# Nanobody variants against a Paenibacillus glutaredoxin domain

The target is a glutaredoxin domain-containing protein from Paenibacillus.

Target sequence: MENVIVYTSNNCPHCKQVKGYLTEQGIGFEERNIETNDEFAQQVWDMGVRAVPLTIIGEHRILGMNKLQFNKALNPEA

Starting nanobody (both chains numbered sequentially): QVQLVESGGGMVQPGGSLRLSCAASGFTGRTPEKSWVRRAPGKGPEWVSVIGVDDGSTSYADSVEGRFTISRDNAKNTLYLQMNSLKPEDTALYYCARKVDDGYIYILYWGQGTQVTVSS

A model of the two together, with the target as the first chain:
């Protein structure tokens, strides 16, 4: 199973939406809050991304709650 | 196009004071929070102060509480950081940051920074 990473920030309703969706789907993930850990902020910056939530599933980089992109990342035959 | 431009840094003796400014332009989305962030030599970013845009609430890192004051002038679209009782460990690149809510994601912006050096 691919590791799932969600980059978040403090006080982020959009981040809560993504985490809630993943939890409802039974998918485990590692949360990386960019405001509490400078390495996580640097990782997001190094990817060329300036936004949260950012979800990483394998090679997929998903900004915000995008069910189509989540389905593609979680169901490679779809 | 959006810009954040910091100014007001410089060299100061321990115990001194500086006031940083952050001029913003081109922003159109909702901004729930504005922040001052510093990066000391060899260290990662530290959020030193945050102001909530809607309620004016403020918070500070333990290392600066009681010495630094965040404020804003909405008419000038400018954020300030008053730094008093400066210490050598406050030496860092200071930049302002904001989150912009476009209704879907938080977009993260920060400026180029202004150097603060507290000589020892």
């Amino acid at each position: 199973m691919e590791n799932v990473i969600v980059y978040t920030s403090n006080n982020c309703p959009h981040c809560k939406q993504v985490k809630g969706y993943l939890t409802e789907q039974g998918i485990g993930f590692e949360e990386r809050n960019i405001e509490t850990n400078d390495e996580f902020a640097q990782q997001v910056w190094d990817m060329g991304v300036r936004a949260v939530p950012l979800t990483i599933i394998g090679e997929h980089r998903i900004l915000g709650m995008n069910k189509l992109q989540f389905n593609k990342a979680l169901n490679p035959e779809a | 196009q959006v810009q954040l431009v910091e100014s007001g840094g410089g060299m100061v003796q321990p115990g001194g004071s500086l006031r940083l400014s952050c001029a913003a332009s081109g922003f159109t989305g909702r901004t729930p929070e504005k922040s001052w962030v510093r990066r000391a030599p060899g260290k990662g970013p530290e959020w030193v102060s945050v102001i909530g845009v809607d309620d004016g609430s403020t918070s500070y890192a333990d290392s600066v509480e009681g010495r630094f004051t965040i404020s804003r002038d909405n008419a000038k679209n400018t954020l300030y950081l008053q730094m008093n009782s400066l210490k050598p460990e406050d030496t860092a690149l200071y930049y302002c940051a904001r989150k912009v809510d476009d209704g879907y994601i938080y977009i993260l912006y920060w400026g180029q920074g202004t150097q603060v050096t507290v000589s020892s």

Nothing here is measured in a lab: the structures are computed, and each effect is judged from the predicted interface.

## The CDR3 loop and CDR1

After Y104->D in CDR3, does the binder hold the target more or less avidly? Far more avidly, the prediction suggests, and this mutant becomes the parent sequence. Y104 packs against target G64 and M65 and hydrogen-bonds with H14 and the backbone of L63 and M65, whereas aspartate only grazes that patch. Binder I105 now settles against target V52, and binder Y106 loses a hydrogen bond to the target's N11 backbone. Perhaps shedding the bulky ring lets the loop sit better.

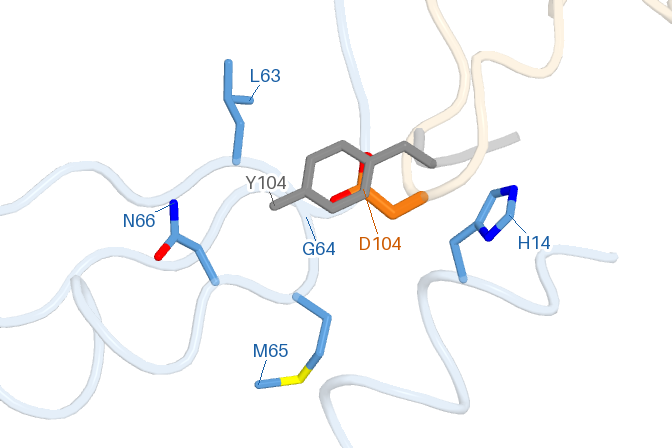
Y104->D, with the old side chain gray, the new one orange, and target residues including H14, L63, G64 and M65 blue. These views use one predicted model apiece and draw its polar contacts as dashes; the description keeps to bonds found in a majority of the models.

If you try E33->N in CDR1, what do you anticipate for binding? A steep predicted decline. E33 hydrogen-bonds to target N11, while the shorter asparagine hardly reaches it. In the framework, binder G44 loses its backbone hydrogen bond to target D38, and binder W47 gains contact with target A41. Removing a negative charge near target E35 might sound helpful, but it brings no net benefit.

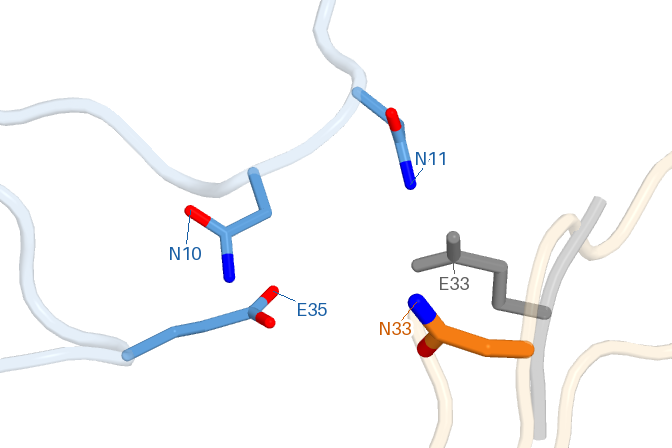
E33->N, shown with target N10, N11 and E35.

How does L108->Q in CDR3 affect recognition of the target? Predicted recognition suffers badly. L108 rests against target R50 and A51 and shares a backbone hydrogen bond with R50. The mutant cannot be placed reliably, so its contacts are unknown, but a polar amide is probably a poor substitute for hydrophobic packing.

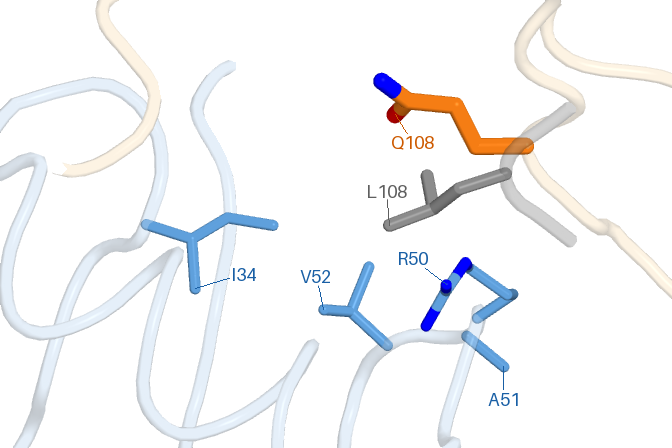
L108->Q, laid onto the parent's pose beside target I34, R50, A51 and V52.

What is your call on Y106->R in CDR3: keep, cut or indifferent? Cut; modelled binding is far worse. The tyrosine lies against target C12, P13 and H14, and its backbone pairs with that of target V52. No dependable pose emerges with arginine, whose flexible, charged chain presumably cannot replace a flat ring here.

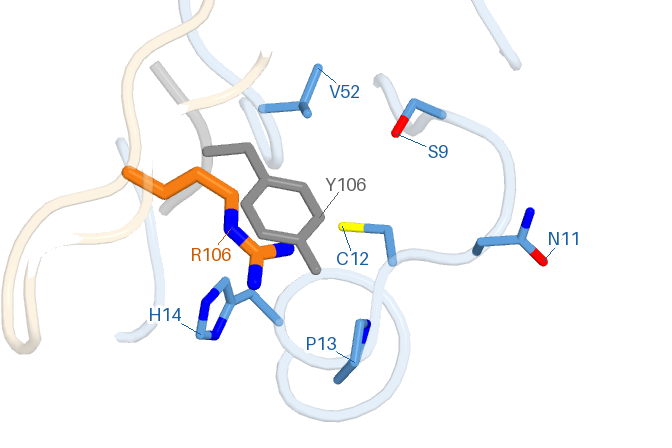
Y106->R, overlaid on the parent's pose with target C12, P13, H14 and V52.

The CDR3 mutant G103->F binds better than the parent sequence: agree or disagree? Disagree; it is predicted to bind worse. Glycine only brushes target H14. Phenylalanine gains a backbone hydrogen bond to it, while binder D101 stops packing against it. The new ring finds no packing partner on the target, so it may simply burden the loop.

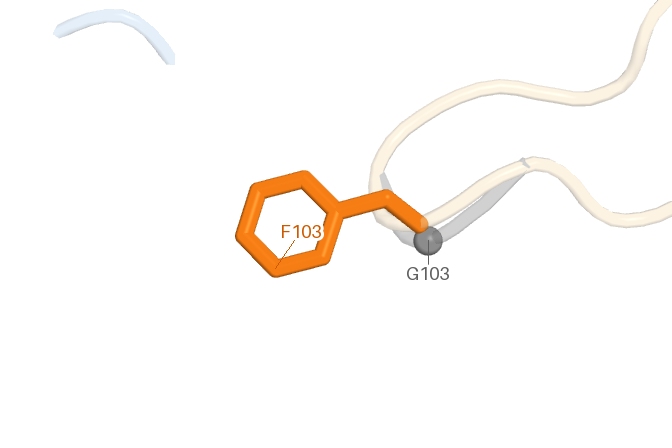
G103->F, with no target residue close enough to draw.

Does E33->Y make the binder more or less avid? Less avid, by the prediction. The glutamate's hydrogen bond to target N11 gives way to tyrosine packing against the same residue. An aromatic contact apparently does not make up for the carboxylate.

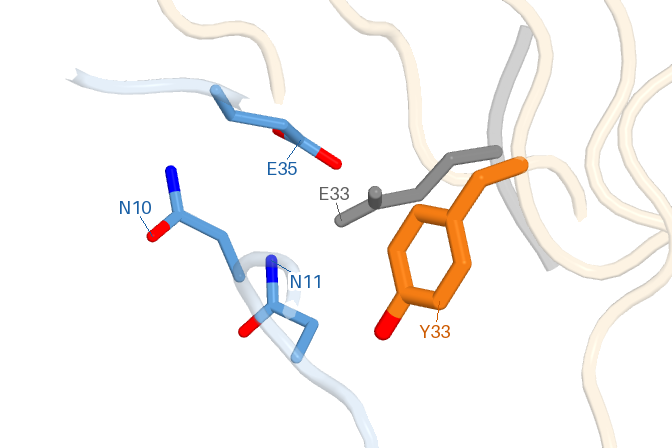
E33->Y beside target N10, N11 and E35.

What would you expect from D101->T + I105->S, both in CDR3? A large decline in computed binding. In the parent, D101 hydrogen-bonds to and packs against target H14, while I105 makes hydrophobic contact with target V52 and L63. The mutant has no trustworthy pose, and the cause could be the lost carboxylate, the lost hydrophobic bulk or both.

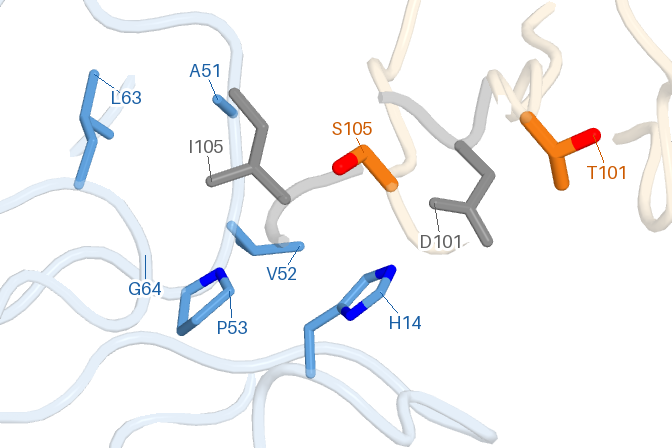
D101->T + I105->S, laid onto the parent's pose near target H14, V52 and L63.

What does Y106->N do to recognition? It suffers severely in the prediction. Asparagine is probably too small to cover target C12, P13 and H14 as tyrosine does, and the binding arrangement becomes uncertain. With both a long and a short polar replacement faring badly, the ring looks important.

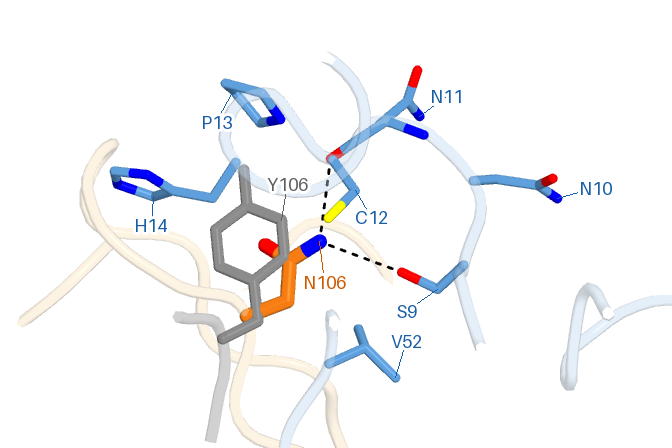
Y106->N with target N11, C12, P13, H14 and V52.

## CDR3 and CDR2

Would you keep, cut or shrug at D101->H + L108->W? Cut; predicted binding worsens greatly. The swaps alter both the aspartate that bonds to target H14 and the leucine against target R50 and A51. No reliable complex is available to inspect, and this mutant alone cannot tell us which swap is responsible.

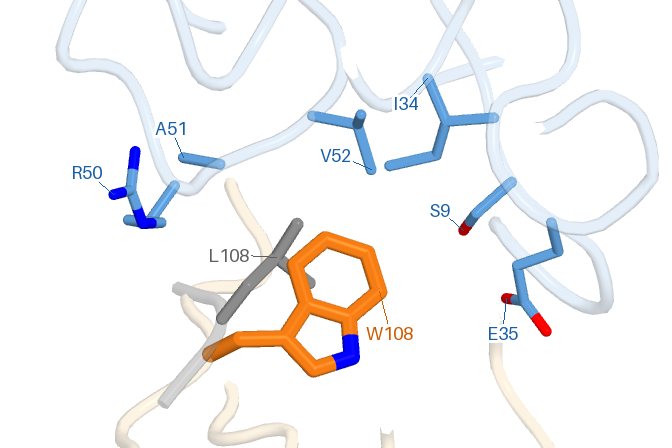
The L108->W swap of this pair, with target S9, I34, E35, R50, A51 and V52.

Suppose someone claims that G52->E + L108->W beats the parent sequence: do you agree? Agree; it is predicted to bind better, and both swaps join D104 in the new parent sequence. In CDR2, G52 has no steady contact, whereas E52 hydrogen-bonds to target N11 as binder E33 gives up that bond. W108 keeps leucine's backbone bond to target R50 and spreads over a wider surface: target S9, I34, E35, A51 and V52.

Neither swap is tested alone, so the credit belongs to the pair. Since tryptophan can fit here, D101->H becomes the likelier culprit in the previous mutant.

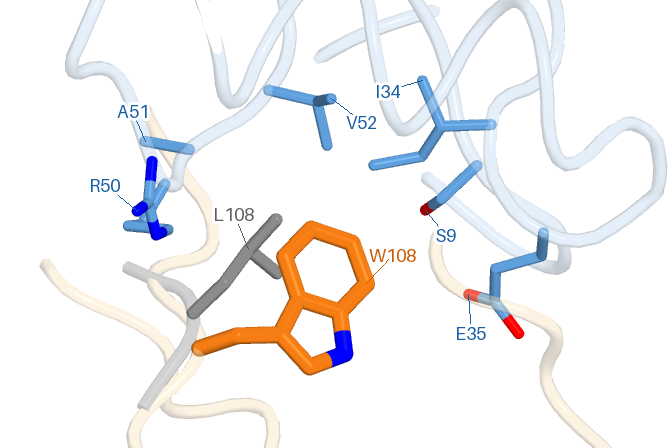
L108->W, from the pair with G52->E, among target S9, I34, E35, R50, A51 and V52.

After W108->R, is binding more or less avid? Far less, the modelling suggests. The broad indole covers a patch that includes target I34, A51 and V52, and arginine yields no convincing pose. A positive charge probably suits neither those nonpolar residues nor nearby target R50. As with glutamine, the result points to a need for hydrophobic character.

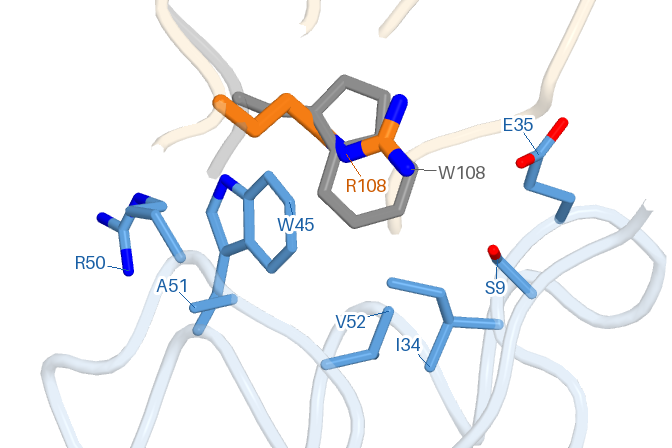
W108->R, superimposed on the parent's pose with target I34, W45, R50, A51 and V52.

## Around target N11, E35 and M65

If you try E33->R, what outcome do you anticipate? A sharp fall in predicted binding. E33 sits near the like-charged target E35, so reversing its charge might seem to offer a salt bridge. Yet the mutant cannot be positioned with confidence, and the parent's contacts do not explain why.

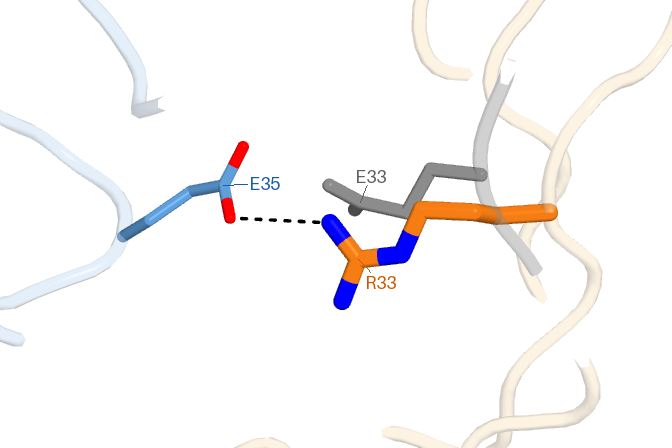
E33->R with target E35.

How does recognition respond to D104->N? It looks essentially the same in the prediction, and the parent keeps D104. In this background, both residues hydrogen-bond to the backbone of target M65, and asparagine adds contact with target G64. A small polar side chain seems to matter more than a negative charge.

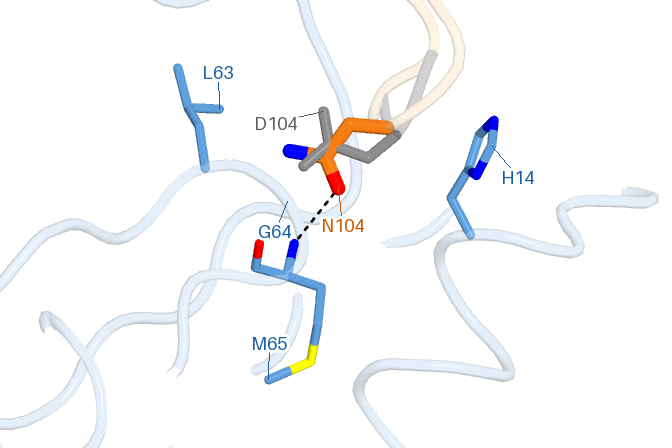
D104->N beside target H14, L63, G64 and M65.

Keep, cut or indifferent: what about E33->Y in the current parent? Cut; computed binding is far worse. Tyrosine removes the like-charge pairing with target E35 and again packs against target N11, but now binder E52 loses its hydrogen bond to N11. That disruption may explain why the same swap costs more here than before.

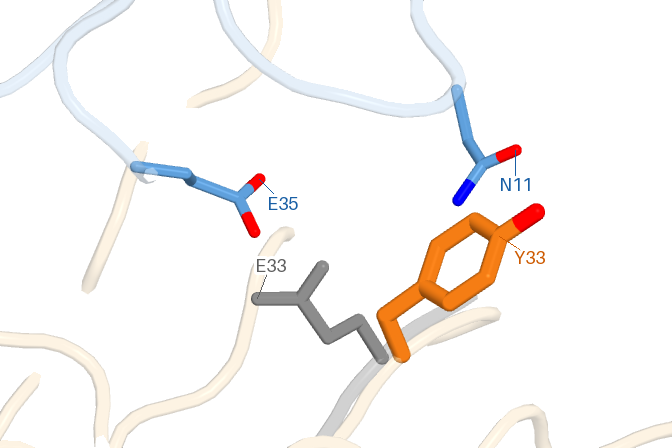
E33->Y with target N11 and E35.

The CDR2 mutant V50->R is a better binder: agree or disagree? Disagree; it is expected to bind far worse. Valine scarcely meets target E35, while arginine packs against it and hydrogen-bonds to its backbone. Binder Y106 and W108 also gain packing.

However, three framework contacts disappear: binder R39 with target Q42, binder G44 with target D38, and binder P45 with target A41. The long side chain may push the framework away, outweighing its local gains.

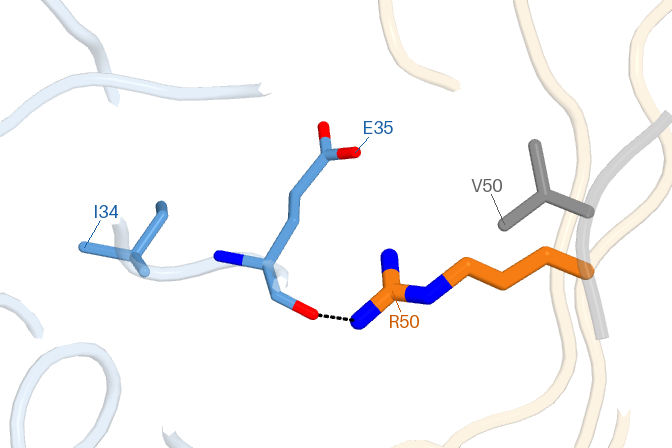
Binder V50->R beside target I34 and E35.

## CDR3 along target S9 to H14

With G103->A, does the binder hold on more or less avidly? Apparently neither; predicted binding is about unchanged, and glycine stays. Like phenylalanine, alanine turns a glancing contact with target H14 into a backbone hydrogen bond and costs binder D101 its packing there. Binder D104 also gains contact with target G64. Since the shared changes are tolerated here, bulk is the likelier problem with phenylalanine.

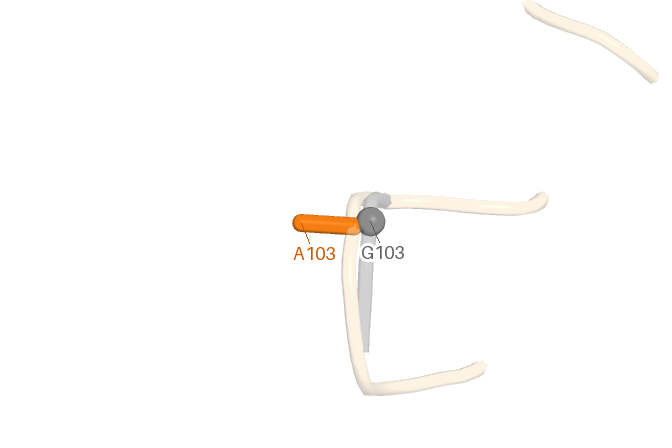
G103->A, with no target residue near enough to show.

What do you expect from K99->V + Y106->F in CDR3? A decline in modelled binding. K99 forms a salt bridge with target E35 and hydrogen-bonds to target S9 and the N10 backbone, while valine makes no lasting contact. F106 preserves the tyrosine's contacts and adds target N11. Binder G44 loses its bond to target D38, and binder W108 loses packing against target S9 and V52. The contacts point toward the lysine swap, though the two effects are not separated.

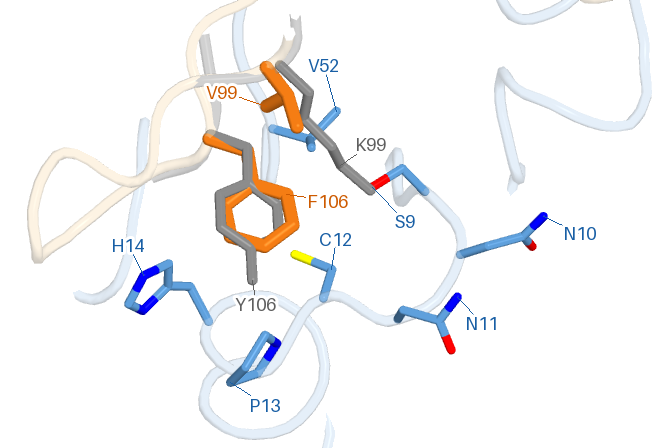
K99->V + Y106->F with target S9, N10, N11, C12, P13, H14 and V52.

What is the effect of K99->A on recognition? Predicted recognition suffers greatly. Alanine retains none of the lysine's bonds to target S9, N10 and E35. Binder G44 again releases target D38, and binder W108 loses target S9 and I34. New packing against target N11 by binder E52 and Y106 does not compensate. This single swap suggests that the lysine's reach and charge help seat the wider interface.

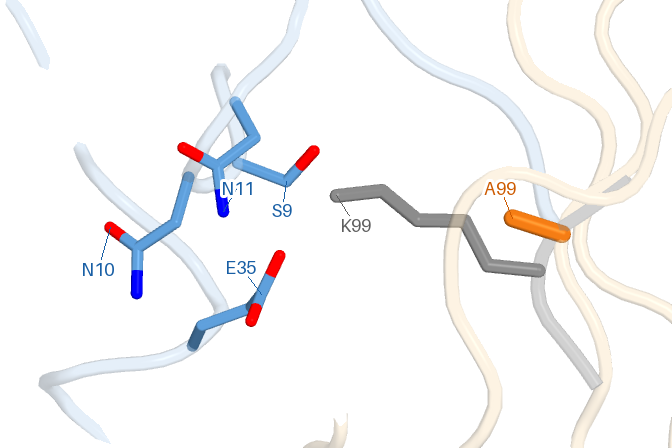
K99->A with target S9, N10, N11 and E35.

## The whole interface

The best design carries G52->E + Y104->D + L108->W. It is predicted to bind far better than the start, and its interface is modelled with confidence.

Final sequence: QVQLVESGGGMVQPGGSLRLSCAASGFTGRTPEKSWVRRAPGKGPEWVSVIEVDDGSTSYADSVEGRFTISRDNAKNTLYLQMNSLKPEDTALYYCARKVDDGDIYIWYWGQGTQVTVSS

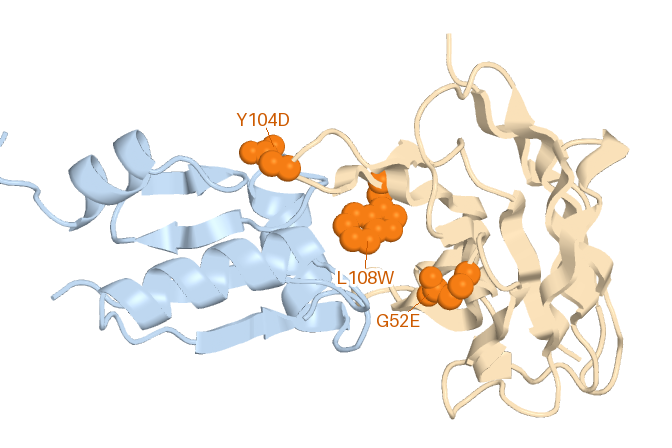
The final complex, with the target pale blue, the binder pale orange and the side chains that differ from the start as orange spheres.

The predictions favor a binder anchored by CDR3. They call for lysine at 99 to link target S9, N10 and E35, an aromatic ring at 106 against target C12, P13 and H14, and a hydrophobic residue at 108. The best combination pairs tryptophan at 108 with glutamate at binder position 52, which bonds to target N11.

Around these anchors, they favor a small polar residue at 104, glycine or alanine at 103, and glutamate at 33, although the contacts leave that last preference unexplained. Binder D101 and I105, facing target H14 and V52, look worth retaining, but the evidence comes only from paired swaps. Framework residues R39, G44, P45, W47 and W110 also touch the target, largely along its D38 to W45 helix, and are not varied here.

The predictions disfavor replacing the ring at 106 or the hydrophobe at 108 with arginine or an amide, shortening K99, and placing bulky rings at 103 or 104. They also warn against arginine at binder position 50, where new local contacts come at the expense of the framework's.